Interviewer: The target is the Trk system potassium uptake protein TrkA from Thermodesulfobacteriota: MKVIIAGSGKIVYYLARQFAKKRIKTLVVTPHPDEAKDLAQRIGEPVLKGDATDPRILEEAGALQADAVLALTPHDEDNLAICQIAGKMYKVPRTIALINDPENEEIFHKLNVSVAISATRILSILFEEQAGFEEIGKMISVAGGNVSVSEVILREGSPADGAAIQTIAFPEEALIGGVIRGGKVLIPKGSTELQGGDRLIVIATEASLDQVLHVLTGEGKIE

The starting minibinder has 63 residues: MKDSNPDWADAIIYLVILVTLYSSGIISEEQFEEMAEEFMEEFKDNPELQEFLKRFLKFVKKR

Predicted starting complex, target first:
């Protein structure tokens, strides 16, 4: 079993480290020299620096003998190109792509990428299983996949401590999706009063996150 | 840069990738369970995230 992973960052690091522990033959392809060097040291395996959308780089990574290619870059167009080259040119039997923009799901399916992973869709499904999570799923869908899910720990004395959710001036593209209190998930309503010690699951666009943190905790400064 | 946000999102994406690798036959059920358990050990100092990830795994295994 040989796997090629195209990308960088925490997810790629952890996958490669776990595959090395399980003795799954893996090669990581990363375009940035400093990240490639750091990653190679941390996983104890070689990392190929290069652009995985270049067929020569995929061939150098061993695409002719690969059982799978995981395209996990932050760019959907690159992930699509990587999977197309791997599948069509090198006959890799399994191509798996990360979709960062859910509007691209249809094109990935039309172009026969074996599996396309949409973080926004998976989060939507996960939150629908919790009572009251249907509203969160709709919001994630509307925001087009540029939504972050954050844990915010509400400390005693925070601006939102003792406040009903409906009284808090949230930006339009933000929502409290869950309240974890005493190890249990509470279904938030407008009348729900937040308490110091609550762990809040906040769903907000990247642009709204600092404002949400400020409203809840008094933090969230502009850099 | 976004210290609190990327940790949860990254954890969920990683577990989805593991489910995908398992359902695609790239890793065995045993390998999936071991890799998921070892990943959750990386967050042993964050029991809230661990509990959330356990519920996520239960949900994913049903599908």
């Amino acid at each position: 079993m040989k796997v090629i992973i195209a990308g960088s960052g925490k997810i790629v690091y952890y996958l490669a480290r776990q595959f090395a522990k399980k003795r799954i033959k893996t090669l990581v392809v990363t375009p940035h020299p400093d990240e490639a060097k750091d990653l190679a040291q941390r996983i104890g395996e070689p990392v190929l620096k290069g652009d995985a959308t270049d067929p020569r780089i995929l061939e150098e990574a061993g695409a002719l003998q690969a059982d799978a290619v995981l395209a996990l870059t932050p760019h959907d167009e690159d992930n699509l190109a990587i999977c197309q080259i791997a599948g069509k040119m090198y006959k890799v039997p399994r191509t798996i792509a990360l979709i960062n923009d859910p509007e691209n799901e249809e094109i990935f399916h039309k172009l026969n990428v074996s599996v396309a992973i949409s973080a926004t869709r998976i989060l939507s499904i996960l939150f629908e299983e919790q009572a009251g999570f249907e509203e969160i799923g709709k919001m994630i869908s509307v925001a087009g996949g540029n939504v972050s899910v954050s844990e915010v720990i509400l400390r005693e004395g925070s601006p939102a401590d003792g406040a009903a959710i409906q009284t808090i001036a949230f930006p339009e593209e933000a929502l409290i999706g869950g309240v974890i209190r005493g190890g249990k998930v509470l279904i938030p309503k407008g009348s729900t009063e937040l308490q110091g010690g609550d762990r809040l699951i906040v769903i907000a666009t990247e642009a709204s996150l600092d404002q949400v943190l400020h409203v809840l905790t008094g933090e969230g400064k502009i850099e | 840069m976004k210290d609190s946000n990327p940790d949860w999102a990254d954890a969920i994406i990683y577990l989805v990738i593991l489910v995908t690798l398992y359902s695609s036959g790239i890793i065995s059920e045993e390998q999936f369970e071991e890799m998921a358990e070892e990943f959750m050990e990386e967050f042993k100092d964050n029991p809230e995230l661990q509990e959330f990830l356990k519920r996520f795994l239960k949900f994913v295994k049903k599908r």

Where do they meet?

Designer: The binder's first helix lies against a largely hydrophobic target surface that includes I11, L15, F19, L70 and I96. Its second reaches target Y14 and K22, and its third sits near target L126. All structures and binding effects here are computed predictions, with no laboratory measurement behind them.

Interviewer: What does D to T at position 7 of the binder do?

Designer: This loop aspartate has no stable target partner. The mutation is predicted to be harmless. The pose shifts, but threonine finds no partner either, and the starting design remains the incumbent.

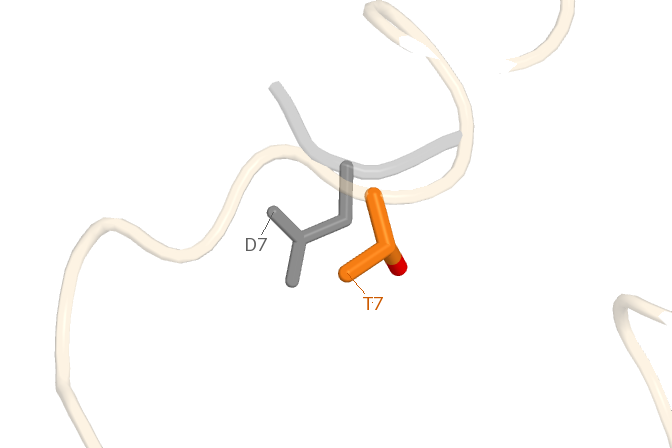
D to T at position 7, old side chain gray and new orange; target residues, blue in close-ups, are too distant to appear. Only one of the repeated predictions is pictured each time, with dashes for its possible hydrogen bonds; the text counts only contacts that most of the models share.

Interviewer: And L to Y at position 21 with I to P at position 27?

Designer: Binder L21, in helix 1, rests against target F19 and L70, while loop residue I27 grazes target F19 and I24. The pair underperforms in silico and is dropped. No reliable pose emerges, and either mutation could be responsible.

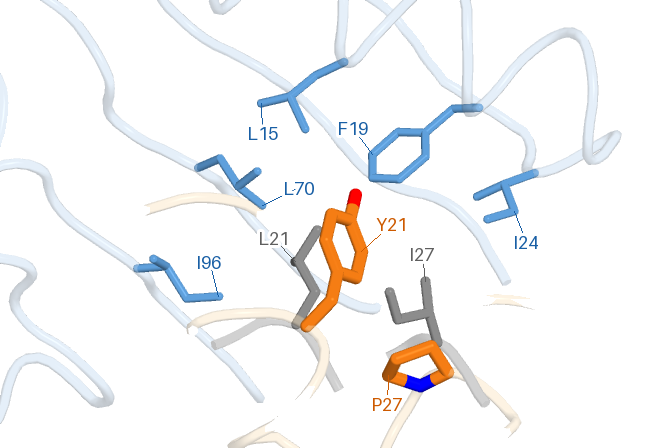
L to Y at position 21 and I to P at position 27, overlaid on the earlier pose near target F19, I24 and L70.

Interviewer: What about F to L at position 59?

Designer: In helix 3, F59 touches target I125, L126 and E129. The predicted effect is neutral, so the incumbent stays. Leucine keeps no lasting contact, suggesting these interactions are dispensable.

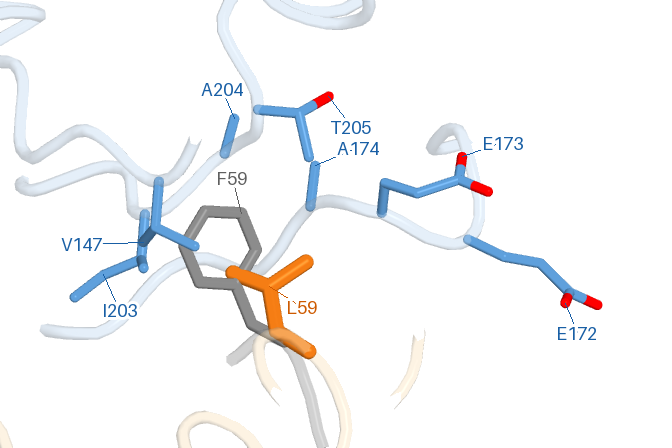
F to L at position 59 in the new pose, near target V147, E172 and I203.

Interviewer: N to V at position 5, plus F to W at position 56?

Designer: Binder N5 has no settled contact, and F56 lies against target L126. Predicted binding is about unchanged, and neither is kept. Valine brushes target K10 and Y14, while tryptophan meets target F133 and I136, perhaps trading one hydrophobic patch for another.

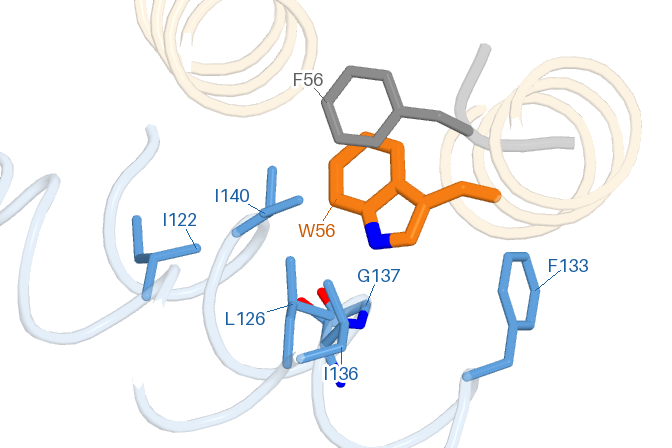
F to W at position 56, with target L126, F133 and I136.

Interviewer: How does P to W at position 6 fare?

Designer: This loop proline makes no consistent target contact. The predicted gain is large, and the design becomes the incumbent. In a shifted pose, tryptophan settles against target K10, I11 and Y14, and binder N5 gains a backbone hydrogen bond to target K10. The broad indole probably covers surface that proline cannot reach.

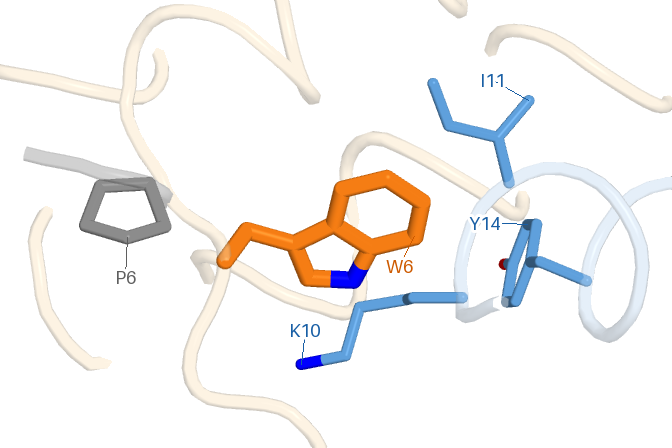
P to W at position 6 in the new pose, beside target K10, I11 and Y14.

Interviewer: D to P at position 3, with I to V at position 26?

Designer: Both sit in loops: D3 skims target K10 and R42, and I26 contacts target M1, A68 and R94. The design outperforms the incumbent in silico, so both carry forward. Proline meets target Y14, and valine retains target A68 and R94. As the pose adjusts, binder D10 forms a salt bridge with target K10 and binder L21 reaches target L15, though the N5 hydrogen bond goes. Neither mutation can be credited alone.

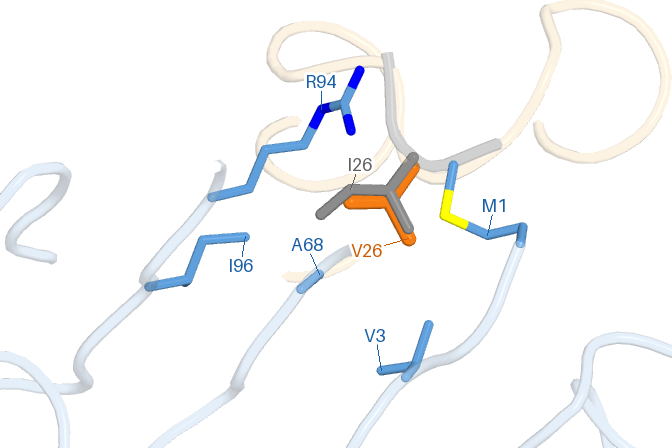
I to V at position 26, with target M1, A68 and R94.

Interviewer: What about T to V at position 20?

Designer: From helix 1, T20 touches target I96 and V115. The predicted effect is negative, so threonine stays. Valine keeps both partners and adds target I117, so the contacts don't explain the loss.

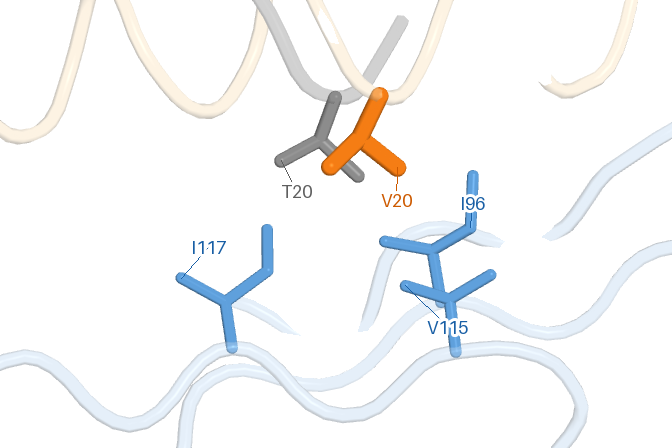
T to V at position 20, with target I96, V115 and I117.

Interviewer: W to H at position 6, together with E to N at position 48?

Designer: Binder W6 covers target K10, I11 and Y14, while E48, in helix 3, only grazes target K184, V185 and L186. This design is expected to be a much weaker binder and is discarded. It has no dependable pose. Losing the indole is a plausible cause, though the mutations aren't separated.

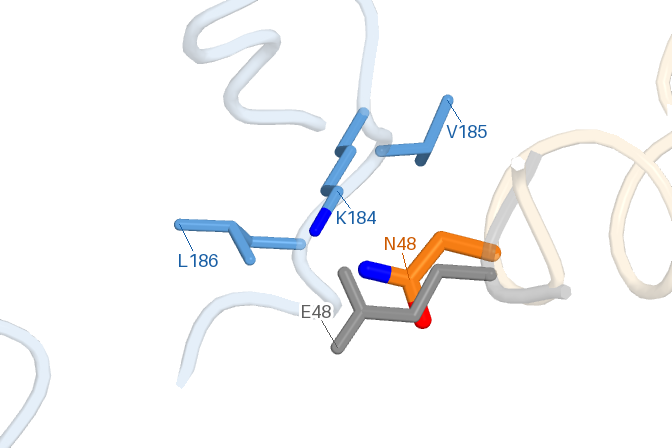
E to N at position 48, overlaid on the earlier pose near target K184, V185 and L186.

Interviewer: K to L at position 62?

Designer: K62, late in helix 3, has no regular target partner. There is no clear predicted gain or loss, and the incumbent stands. Leucine is equally unengaged, although binder M1 now reaches target Y13.

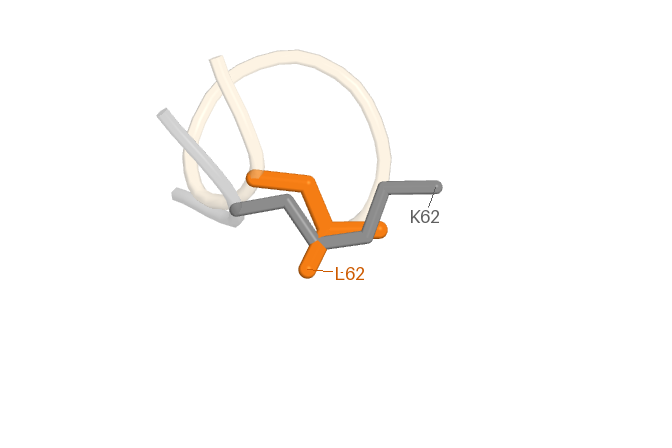
K to L at position 62 in the new pose, with no target residue near enough to draw.

Interviewer: And E to Q at position 34 with E to L at position 42?

Designer: In helix 2, E34 forms a salt bridge with target K22, and E42 lightly touches target Y14. The pair is predicted to be very harmful and is rejected. Glutamine hydrogen-bonds to K22, and leucine leans on Y14, which binder P3 leaves. Losing the charge pairing may matter, but so may the rearrangement around that tyrosine.

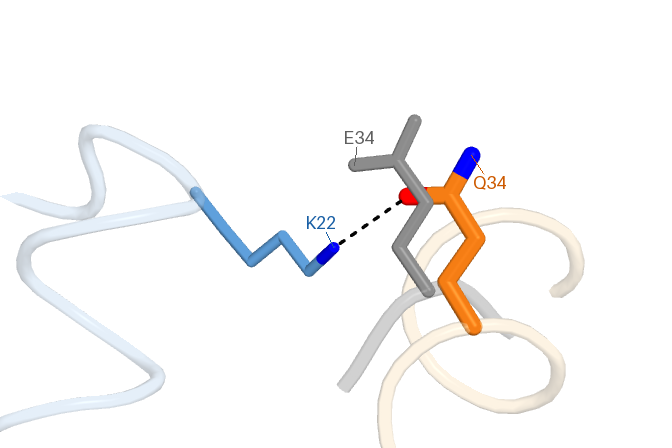
E to Q at position 34, with target K22.

Interviewer: L to R at position 21, plus Q to L at position 31?

Designer: Binder L21 nestles among target L15, F19 and L70, and Q31, in helix 2, brushes target I24. A large predicted loss rules the pair out. The pose is uncertain. Burying arginine's charge among hydrophobic residues is probably costly, though its effect isn't isolated.

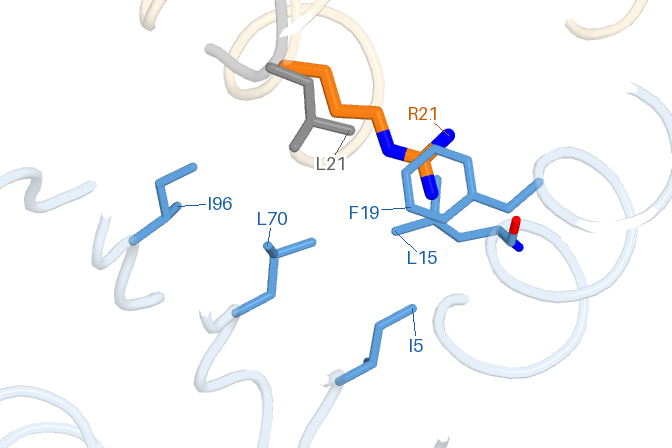
L to R at position 21, overlaid on the earlier pose among target L15, F19 and L70.

Interviewer: What does L to G at position 18 do?

Designer: L18 makes no sustained target contact. The design underperforms badly in silico and is dropped. Glycine makes none either, but the pose moves and binder L21 loses target L15. Flexible glycine may destabilize helix 1 or remove support within the binder.

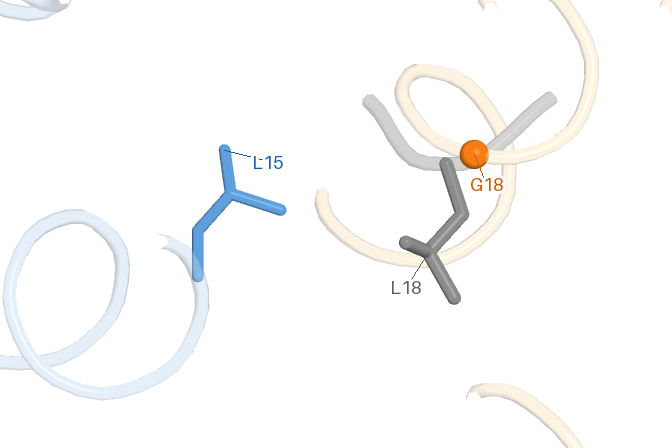
L to G at position 18, with target L15.

Interviewer: V to Y at position 26?

Designer: V26 sits against target A68 and R94. The predicted effect is strongly negative, so valine stays. Tyrosine reaches target M1, D67 and R94, while binder L21 loses target L15 and L70. The ring may be too bulky for a spot that accommodates valine or isoleucine.

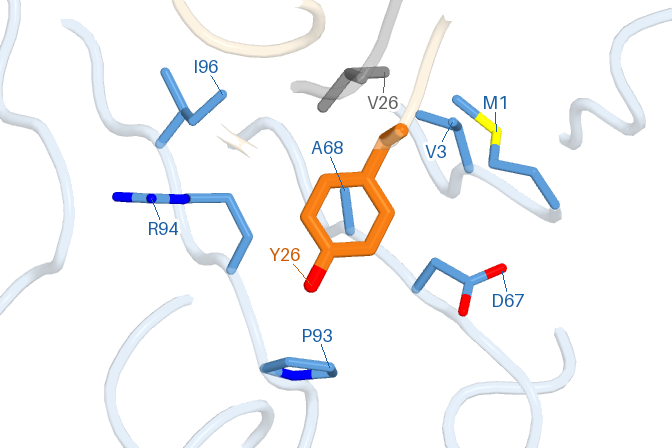
V to Y at position 26, with target M1, D67, A68 and R94.

Interviewer: How about W to M at position 6?

Designer: The tryptophan spans target K10, I11 and Y14. A far weaker binder is expected, and the incumbent holds. Methionine keeps K10 and I11 but misses Y14, and binder D10 loses its salt bridge. A flexible hydrophobic chain apparently cannot replace the broad ring.

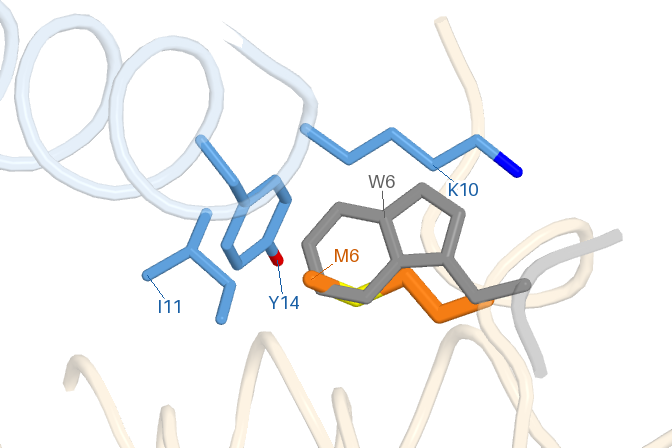
W to M at position 6, with target K10, I11 and Y14.

Interviewer: F to A at position 39?

Designer: From helix 2, F39 presses against target Y14. The predicted loss is large, so phenylalanine stays. Alanine hardly reaches the tyrosine and the pose shifts, suggesting that the aromatic contact helps seat this helix.

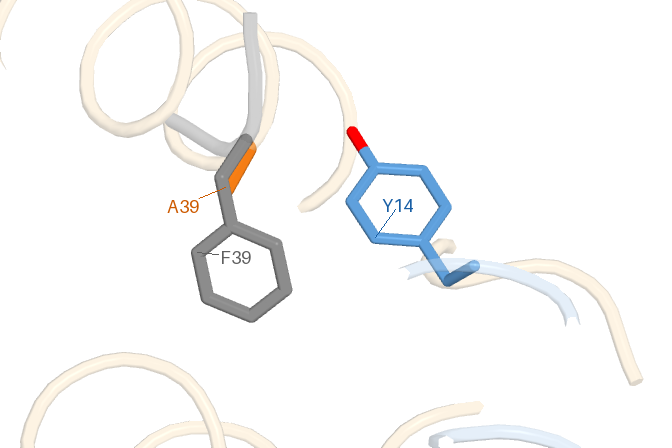
F to A at position 39 in the new pose, beside target Y14.

Interviewer: L to F at position 21, with F to T at position 52?

Designer: Binder L21 contacts target L15, F19 and L70, and F52, in helix 3, contacts target L126. Together the mutations are predicted to be very harmful, and neither is kept. F21 retains leucine's partners and adds target I96, while T52 disengages. Crowding at 21 or lost packing at 52 could be responsible.

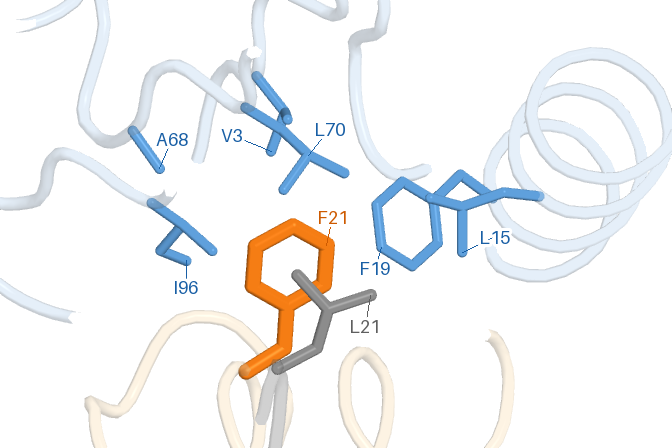
L to F at position 21, with target L15, F19, L70 and I96.

Interviewer: And W to L at position 8?

Designer: In helix 1, W8 lies against target L123, I180, V185 and I201. The mutation is predicted to be helpful and is adopted. Leucine has no persistent target contact, but the pose shifts and binder F52 gains target F133. Removing bulk may let the binder settle better, though the contacts don't establish that.

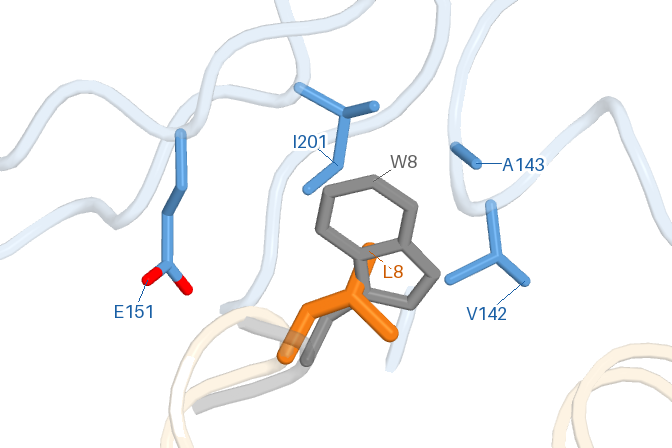
W to L at position 8 in the new pose, near target V142, A143, E151 and I201.

Interviewer: Which design comes out best overall?

Designer: The one carrying P3, W6, L8 and V26, expected to be a much stronger binder than the start: MKPSNWDLADAIIYLVILVTLYSSGVISEEQFEEMAEEFMEEFKDNPELQEFLKRFLKFVKKR

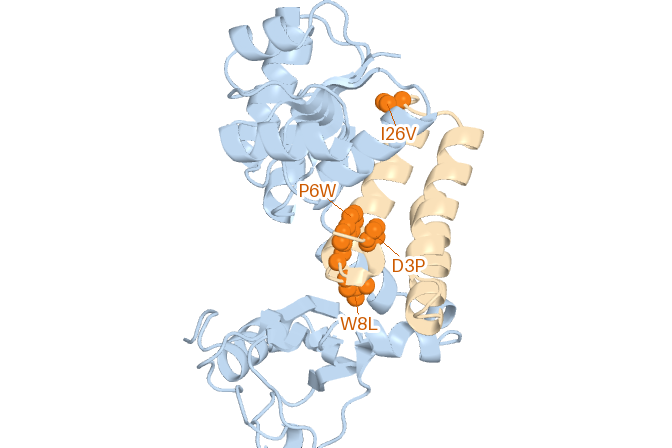
The final complex, target pale blue and binder pale orange, with side chains that differ from the start as orange spheres.

Interviewer: What does this target want from a binder?

Designer: The predictions favor tryptophan at binder position 6, across target K10, I11 and Y14, and phenylalanine at 39 against that same tyrosine. They favor threonine over valine at 20, beside target I96, and a compact branched residue at 26, against target A68 and R94. Less directly, paired mutations support leucine at 21 among target L15, F19 and L70, and glutamate at 34 opposite target K22. They argue against glycine at binder position 18, tyrosine at 26, tryptophan over leucine at 8, and probably charge or aromatic bulk at 21.